# Changing a nanobody at its interface with a bacterial CYTH domain

The starting design is a nanobody (VHH) modelled against strands and a helix of its target, a bacterial CYTH domain-containing protein. All structures and binding effects described here are computed, not measured.

Target sequence: MAVEIERKWLVPGPLPGIVAAVAAEPIEQGYLVIAEDGSEARLRRKSGRPVLTVKSAGTLTRQETEIDLSEDQYAALWPATAGRRLTKDRHRLPDGIDVDVYTGALAGLIVAEVEFASESDADAFTAPDWFGTDVTADLAYKNHRLATRGRPDGA

Starting design: QVQLVESGGGLVQAGGSLRLSCAASGRTSSIALMAWFRQAPGKEREFVAAVLKSGGTNYADSVKGRFTISRDNAKNTVFLQMNSLKPEDTAVYYCAALVISYTGNKYKASLYWGQGTQVTVSS

This is the structural model for those sequences.
Amino acid sequence: MAVEIERKWLVPGPLPGIVAAVAAEPIEQGYLVIAEDGSEARLRRKSGRPVLTVKSAGTLTRQETEIDLSEDQYAALWPATAGRRLTKDRHRLPDGIDVDVYTGALAGLIVAEVEFASESDADAFTAPDWFGTDVTADLAYKNHRLATRGRPDGA
Amino acid sequence: QVQLVESGGGLVQAGGSLRLSCAASGRTSSIALMAWFRQAPGKEREFVAAVLKSGGTNYADSVKGRFTISRDNAKNTVFLQMNSLKPEDTAVYYCAALVISYTGNKYKASLYWGQGTQVTVSS
Repeated sequence: MAVEIERKWLVPGPLPGIVAAVAAEPIEQGYLVIAEDGSEARLRRKSGRPVLTVKSAGTLTRQETEIDLSEDQYAALWPATAGRRLTKDRHRLPDGIDVDVYTGALAGLIVAEVEFASESDADAFTAPDWFGTDVTADLAYKNHRLATRGRPDGA
Repeated sequence: QVQLVESGGGLVQAGGSLRLSCAASGRTSSIALMAWFRQAPGKEREFVAAVLKSGGTNYADSVKGRFTISRDNAKNTVFLQMNSLKPEDTAVYYCAALVISYTGNKYKASLYWGQGTQVTVSS
């Protein structure tokens, strides 16, 4: 089990050139269970690699466990995620910055996620000017809410 | 290393109720999630309901409001209370358990399935 410390921002389009130069990694993910307190169990395939992630409740700081799955395990569990799925293309930048360009039903949404070593680093972080609204505490932009309810403002 | 035994299936008329049980035995200490799936003849296995060790639940839309999943962590048993049954609920119901274990310096997932119990809902 590891602690994940992460902040999120909306990124108004278009995608900046520095981000576009980085090859995207396709991600599909779906949620097995979403608890009322916001804890979750989810399946994800990133660049073909199937994983299970279990996360505690929270926004900035969460306990996280990530487990590799076999293809058979992923296939058996994937039906449980119906109606609770999303897809995105991830551009991984230096310094723990991921820029996710959502696809499918969430097309038009771009989110920057930044992972931090500590909460003090997260608090001290100054976002680049191409980051928009900080949505770390906005529950409507949690991936499990996007997967079940779609984009809050629409495209 | 984990065995799952379902019980409680049977024949019931539409509108009736059944309660399924699934008891886990063996090395059960790290069962993170228990779930029910079902498979009707000629169809793919579909999700019914799941419950986390922490108590969080999820239901397929087709069963919300009619089915209730619960678990007894001390007994490693999951239940499915099925009310207001419809002919389209006819299927073999399978219990599943997702075990997350930590050995060495690595987490591992294991997925276990029961043999299934038949539920038949007549009109």

Residues are numbered sequentially along each chain, without an antibody numbering scheme.

The binder's L33 (CDR1) and L52 (CDR2) rest on target L32 and V33, respectively. Its N58 (CDR2) hydrogen-bonds to the target L32 backbone and lies against target V33 and R84, while framework F47 meets target A80.

In CDR3, L98 and I100 contact the target's own L52, and I100 also reaches target I67. Binder Y107 contacts target M1 and T65, the binder A109 backbone hydrogen-bonds to target Q73, and binder L111 leans on target L77.

## 1. N58->W and L111->Y

Together, N58->W in CDR2 and L111->Y in CDR3 rank far worse than the starting design. The variant cannot be placed reliably on the target. Larger rings may crowd target V33, R84 or L77, but neither change can be blamed separately.

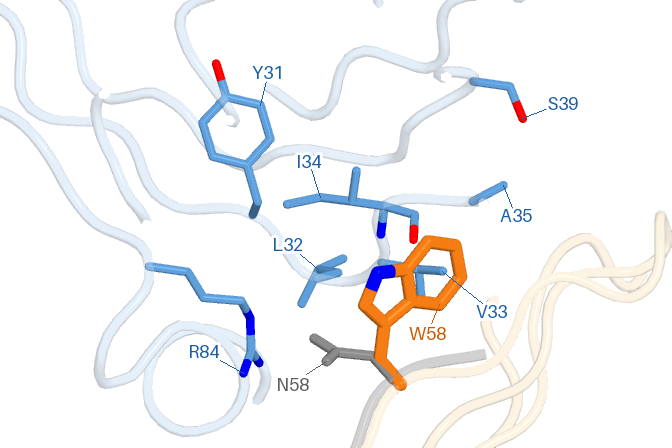
N58->W is laid onto the earlier pose, with the old side chain gray, the new one orange and target residues, including L32, V33 and R84, blue. Only one of the repeated predictions is pictured each time, with dashes for its possible hydrogen bonds; the description keeps to bonds found in a majority of the models.

## 2. K106->R

With K106->R in CDR3, computed binding goes down. The lysine has no consistent target partner and the variant's placement is uncertain, so contacts do not explain the loss.

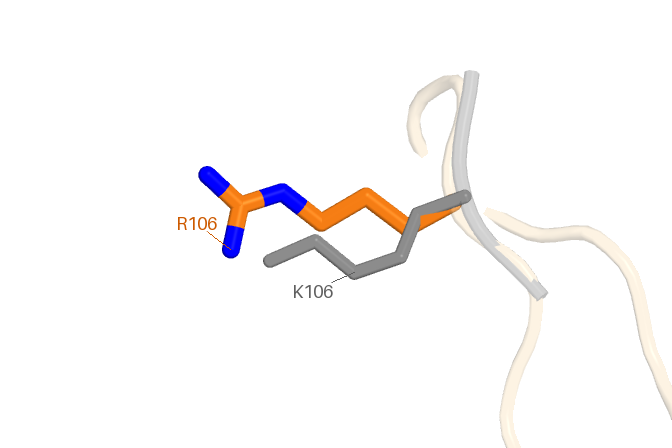
K106->R is laid onto the earlier pose, with no target residue close enough to draw.

## 3. N58->D

N58->D makes a poorer predicted binder than the starting design. No dependable pose emerges. Aspartate adds a charge and lacks asparagine's hydrogen-bond donor, which may cost the bond to the target L32 backbone.

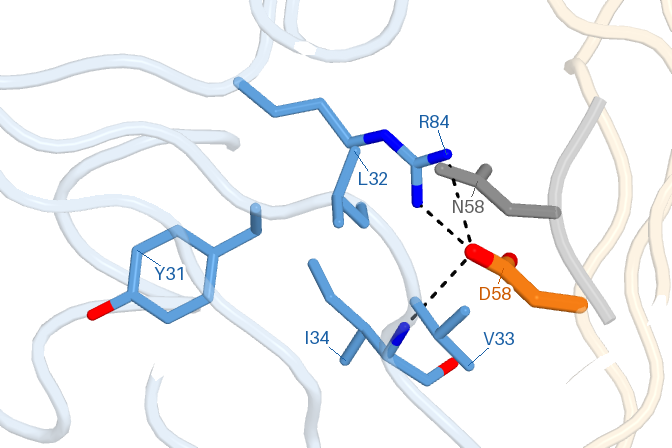
N58->D is shown with target L32, V33, I34 and R84.

## 4. Y107->L

Y107->L in CDR3 ranks worse, leaving the starting design as the running best. Tyrosine hydrogen-bonds to the target M1 backbone and rests on target T65. The loop may need that support here, though the leucine variant's pose is too uncertain to confirm it.

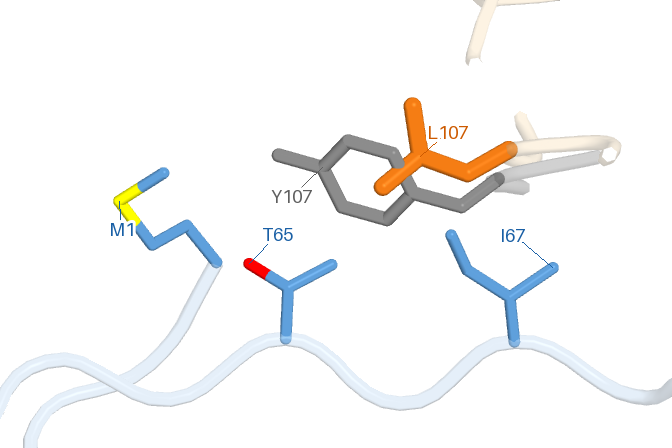
Y107->L appears beside target M1, T65 and I67.

## 5. I100->V

I100->V in CDR3 is expected to enhance affinity, and the variant becomes the running best. Valine, one carbon smaller, keeps the contact with target I67, while both it and binder L98 draw back from target L52.

Elsewhere, binder L52 gains target A41, and binder Y107 forms a backbone-to-backbone hydrogen bond with target D68. The smaller side chain may let CDR3 settle closer to that strand.

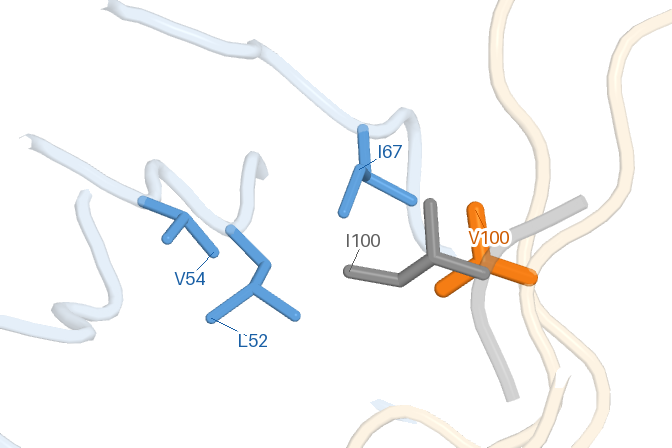
I100->V is shown among target L52, V54 and I67.

## 6. N58->R

Computed binding drops sharply when N58->R is added. In the running best, asparagine hydrogen-bonds to target R84 and the backbones of target L32 and A80. The variant has no trustworthy pose, but a long, positive side chain plausibly disrupts this network and repels target R84.

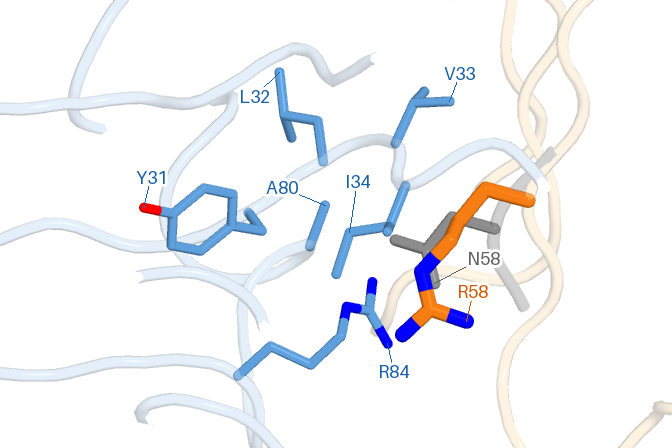
N58->R appears with target L32, V33, A80 and R84.

## 7. Y59->A and L111->I

The pair Y59->A (CDR2) and L111->I (CDR3) ranks far worse than the running best. Binder Y59 only grazes target R84, whereas binder L111 fits against Q73 and L77 on the target helix. Losing the ring might unsettle CDR2, or isoleucine's branching might suit the helix poorly. With paired changes and no reliable pose, the cause stays open.

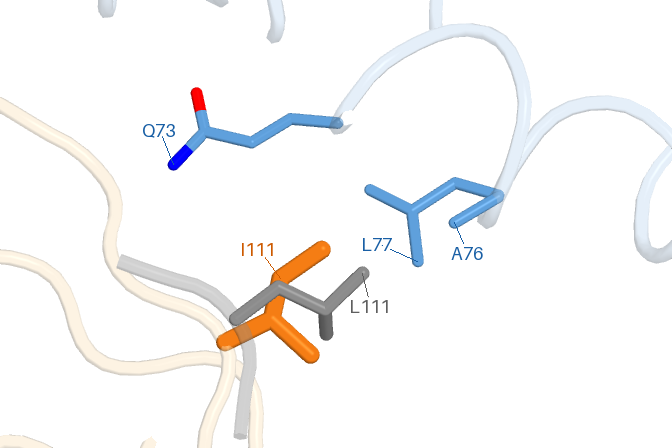
L111->I is shown beside target Q73, A76 and L77.

## 8. N58->D and L98->I

Combining N58->D with L98->I in CDR3 gives a far better predicted binder, and both changes join V100 in the running best. Binder D58 trades asparagine's hydrogen bonds for one to the target I34 backbone and a salt bridge with target R84, while lying against target V33 and I34. Binder I98 fits against target L52 and L77, which leucine only brushes. Binder F47 also gains target L32, and binder L52 loses target A41.

Charge pairing and closer hydrophobic contact could both help, but neither is isolated. Since N58->D alone ranks worse in variant 3, its effect may depend on V100, I98 or both.

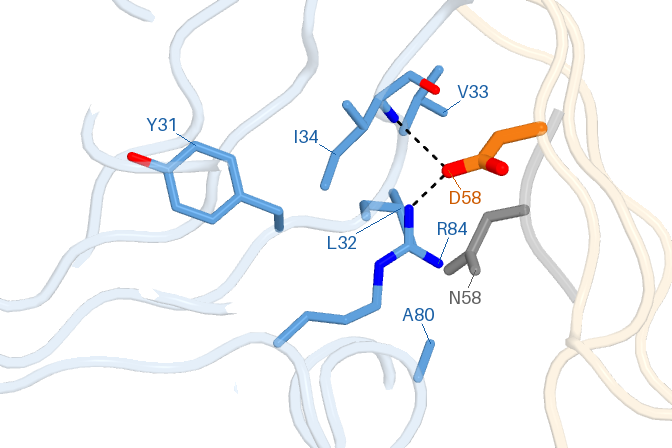
N58->D is shown among target V33, I34, A80 and R84.

## 9. L33->V

L33->V in CDR1 is expected to reduce affinity and is not kept. Leucine sits firmly against target L32, but valine hardly reaches it, suggesting that this hydrophobic contact needs the longer side chain.

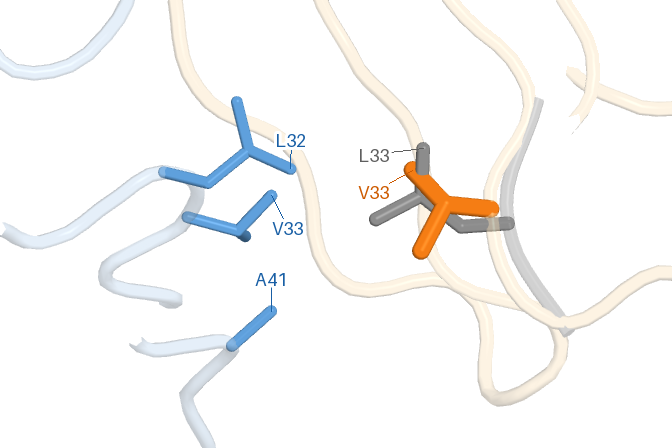
L33->V appears near target L32, V33 and A41.

## 10. Y107->L

On the current running best, Y107->L leaves computed binding about the same, and tyrosine stays. Leucine loses target T65 but retains target I67 and the backbone hydrogen bond with target D68. That bond, absent from the starting design, may explain why the change is better tolerated than in variant 4.

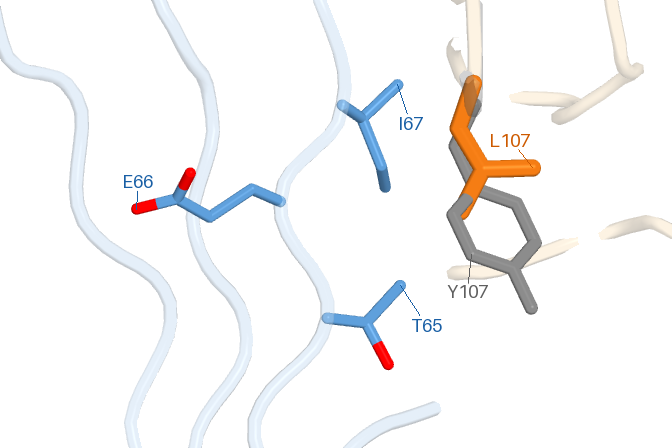
Y107->L is shown along target T65, E66 and I67.

## 11. D58->L

D58->L yields a much poorer predicted binder, with no dependable pose. Leucine is roughly aspartate's shape, but its side chain can neither pair with target R84 nor hydrogen-bond to the target I34 backbone. Hydrophobic contact alone seems insufficient here.

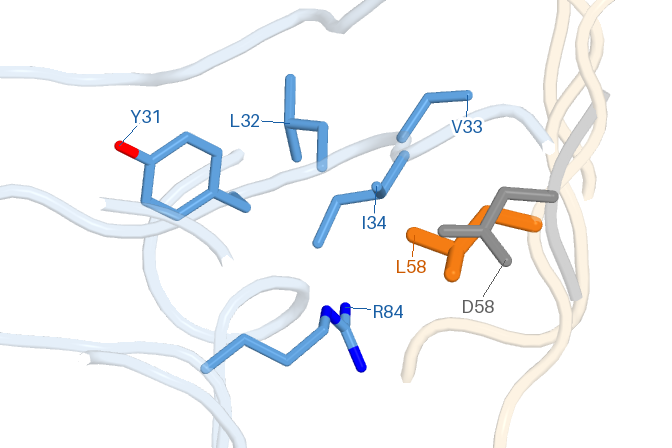
D58->L appears with target V33, I34 and R84.

## 12. K106->R

Computed binding goes up with K106->R, which is carried into the running best. Lysine only skims target D68, whereas arginine lies against it and forms a salt bridge, apparently outweighing the nearby positive charge of target R49. The contrast with variant 2 suggests that the intervening changes position CDR3 to use the arginine.

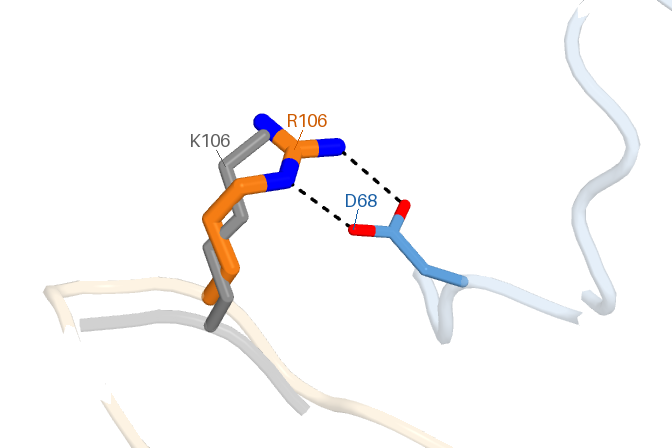
K106->R is shown beside target D68.

## 13. Y107->L

With R106 in place, Y107->L ranks about level with the running best and is not adopted. The hydrogen bond to target M1 and the contact with target T65 disappear, while target I67 and the D68 backbone remain engaged. The lost contacts appear dispensable in this setting.

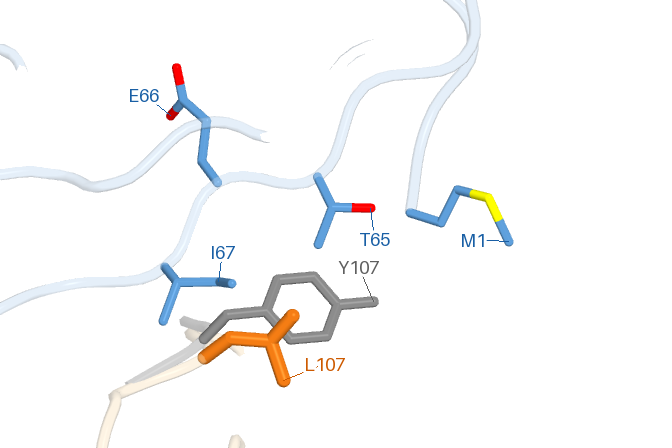
Y107->L appears with target M1, T65, E66 and I67.

## 14. T57->S

T57->S in CDR2 makes little difference to predicted affinity, so threonine remains. Both residues only brush target V33, I34 and A35, which suggests that threonine's methyl group contributes little.

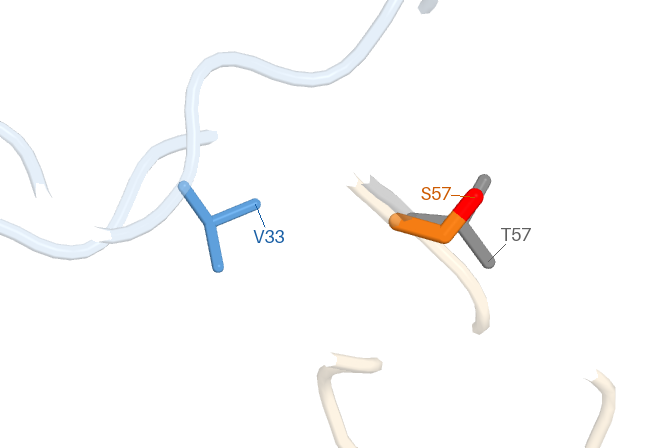
T57->S is shown near target V33.

## 15. L33->Y and G56->K

The variant with L33->Y (CDR1) and G56->K (CDR2) ranks far worse. The pose shifts, and binder Y33 meets target V33 instead of L32. Where glycine makes only glancing contact, binder K56 forms a salt bridge with target D37 and a hydrogen bond to target S39.

Binder F37 gains target A80, and binder D61 pairs with target R149. However, binder F47 leaves target L32 and A80 for R84, and binder I98 loses target L52. The new salt bridges seemingly cannot offset the disturbed hydrophobic fit, though either change could be responsible.

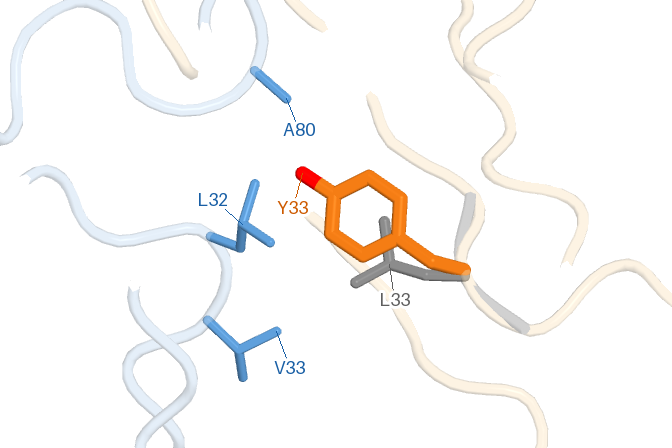
L33->Y is shown with target L32, V33 and A80, with the old binder laid onto the new pose.

## 16. T57->A

Computed binding is essentially unchanged by T57->A, and the running best stands. Alanine has the same faint contact with target V33, I34 and A35, so threonine's hydroxyl also seems unimportant.

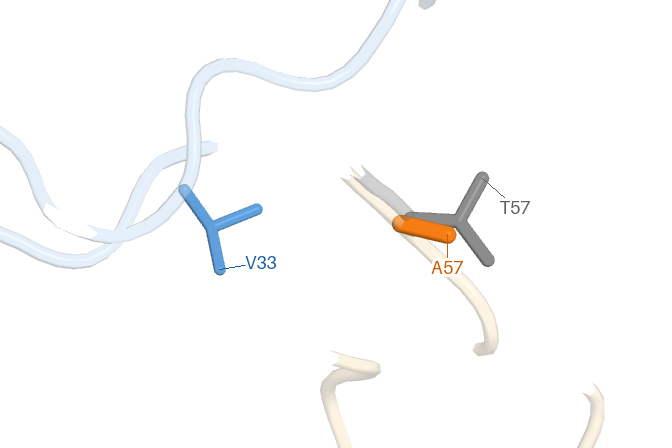
T57->A appears beside target V33.

## The final design and what the target wants

The best design overall is variant 12, which carries N58->D, L98->I, I100->V and K106->R. It ranks far better than the start, and its interface is predicted with confidence.

Final design: QVQLVESGGGLVQAGGSLRLSCAASGRTSSIALMAWFRQAPGKEREFVAAVLKSGGTDYADSVKGRFTISRDNAKNTVFLQMNSLKPEDTAVYYCAAIVVSYTGNRYKASLYWGQGTQVTVSS

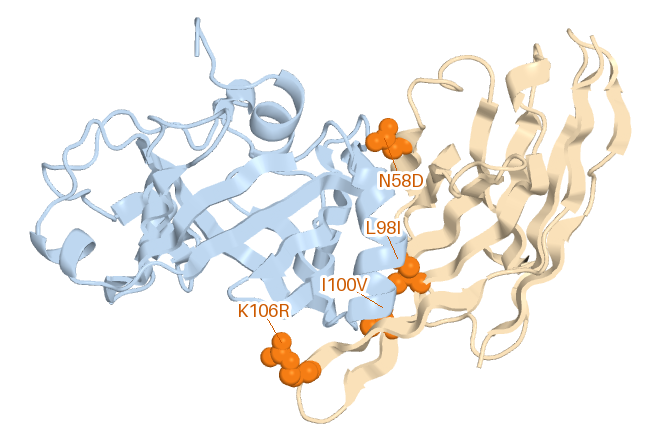
The final complex shows the target in pale blue and the binder in pale orange, with changed side chains as orange spheres.

The predictions favor closely fitted hydrophobic contacts flanked by salt bridges. Binder L33, F47 and L52 cover target L32, V33 and A80, with leucine preferred to valine at binder position 33. In CDR3, branched aliphatic residues fit well: I98 against target L52 and L77, and the smaller V100 against target I67. Binder L111 rests on the target helix at Q73.

With that fit in place, the predictions favor a short acidic side chain at binder 58, facing target R84, and arginine at binder 106, facing target D68. Neither helps alone in the starting design. The backbones of binder 107 and 109 also bond to target D68, and in this setting position 107 accepts tyrosine or leucine. Binder 57 tolerates threonine, serine or alanine.

The predictions argue against arginine or leucine at binder 58, and against the pairs W58 with Y111, A59 with I111, and Y33 with K56. Added salt bridges look useful when the hydrophobic fit around them is preserved.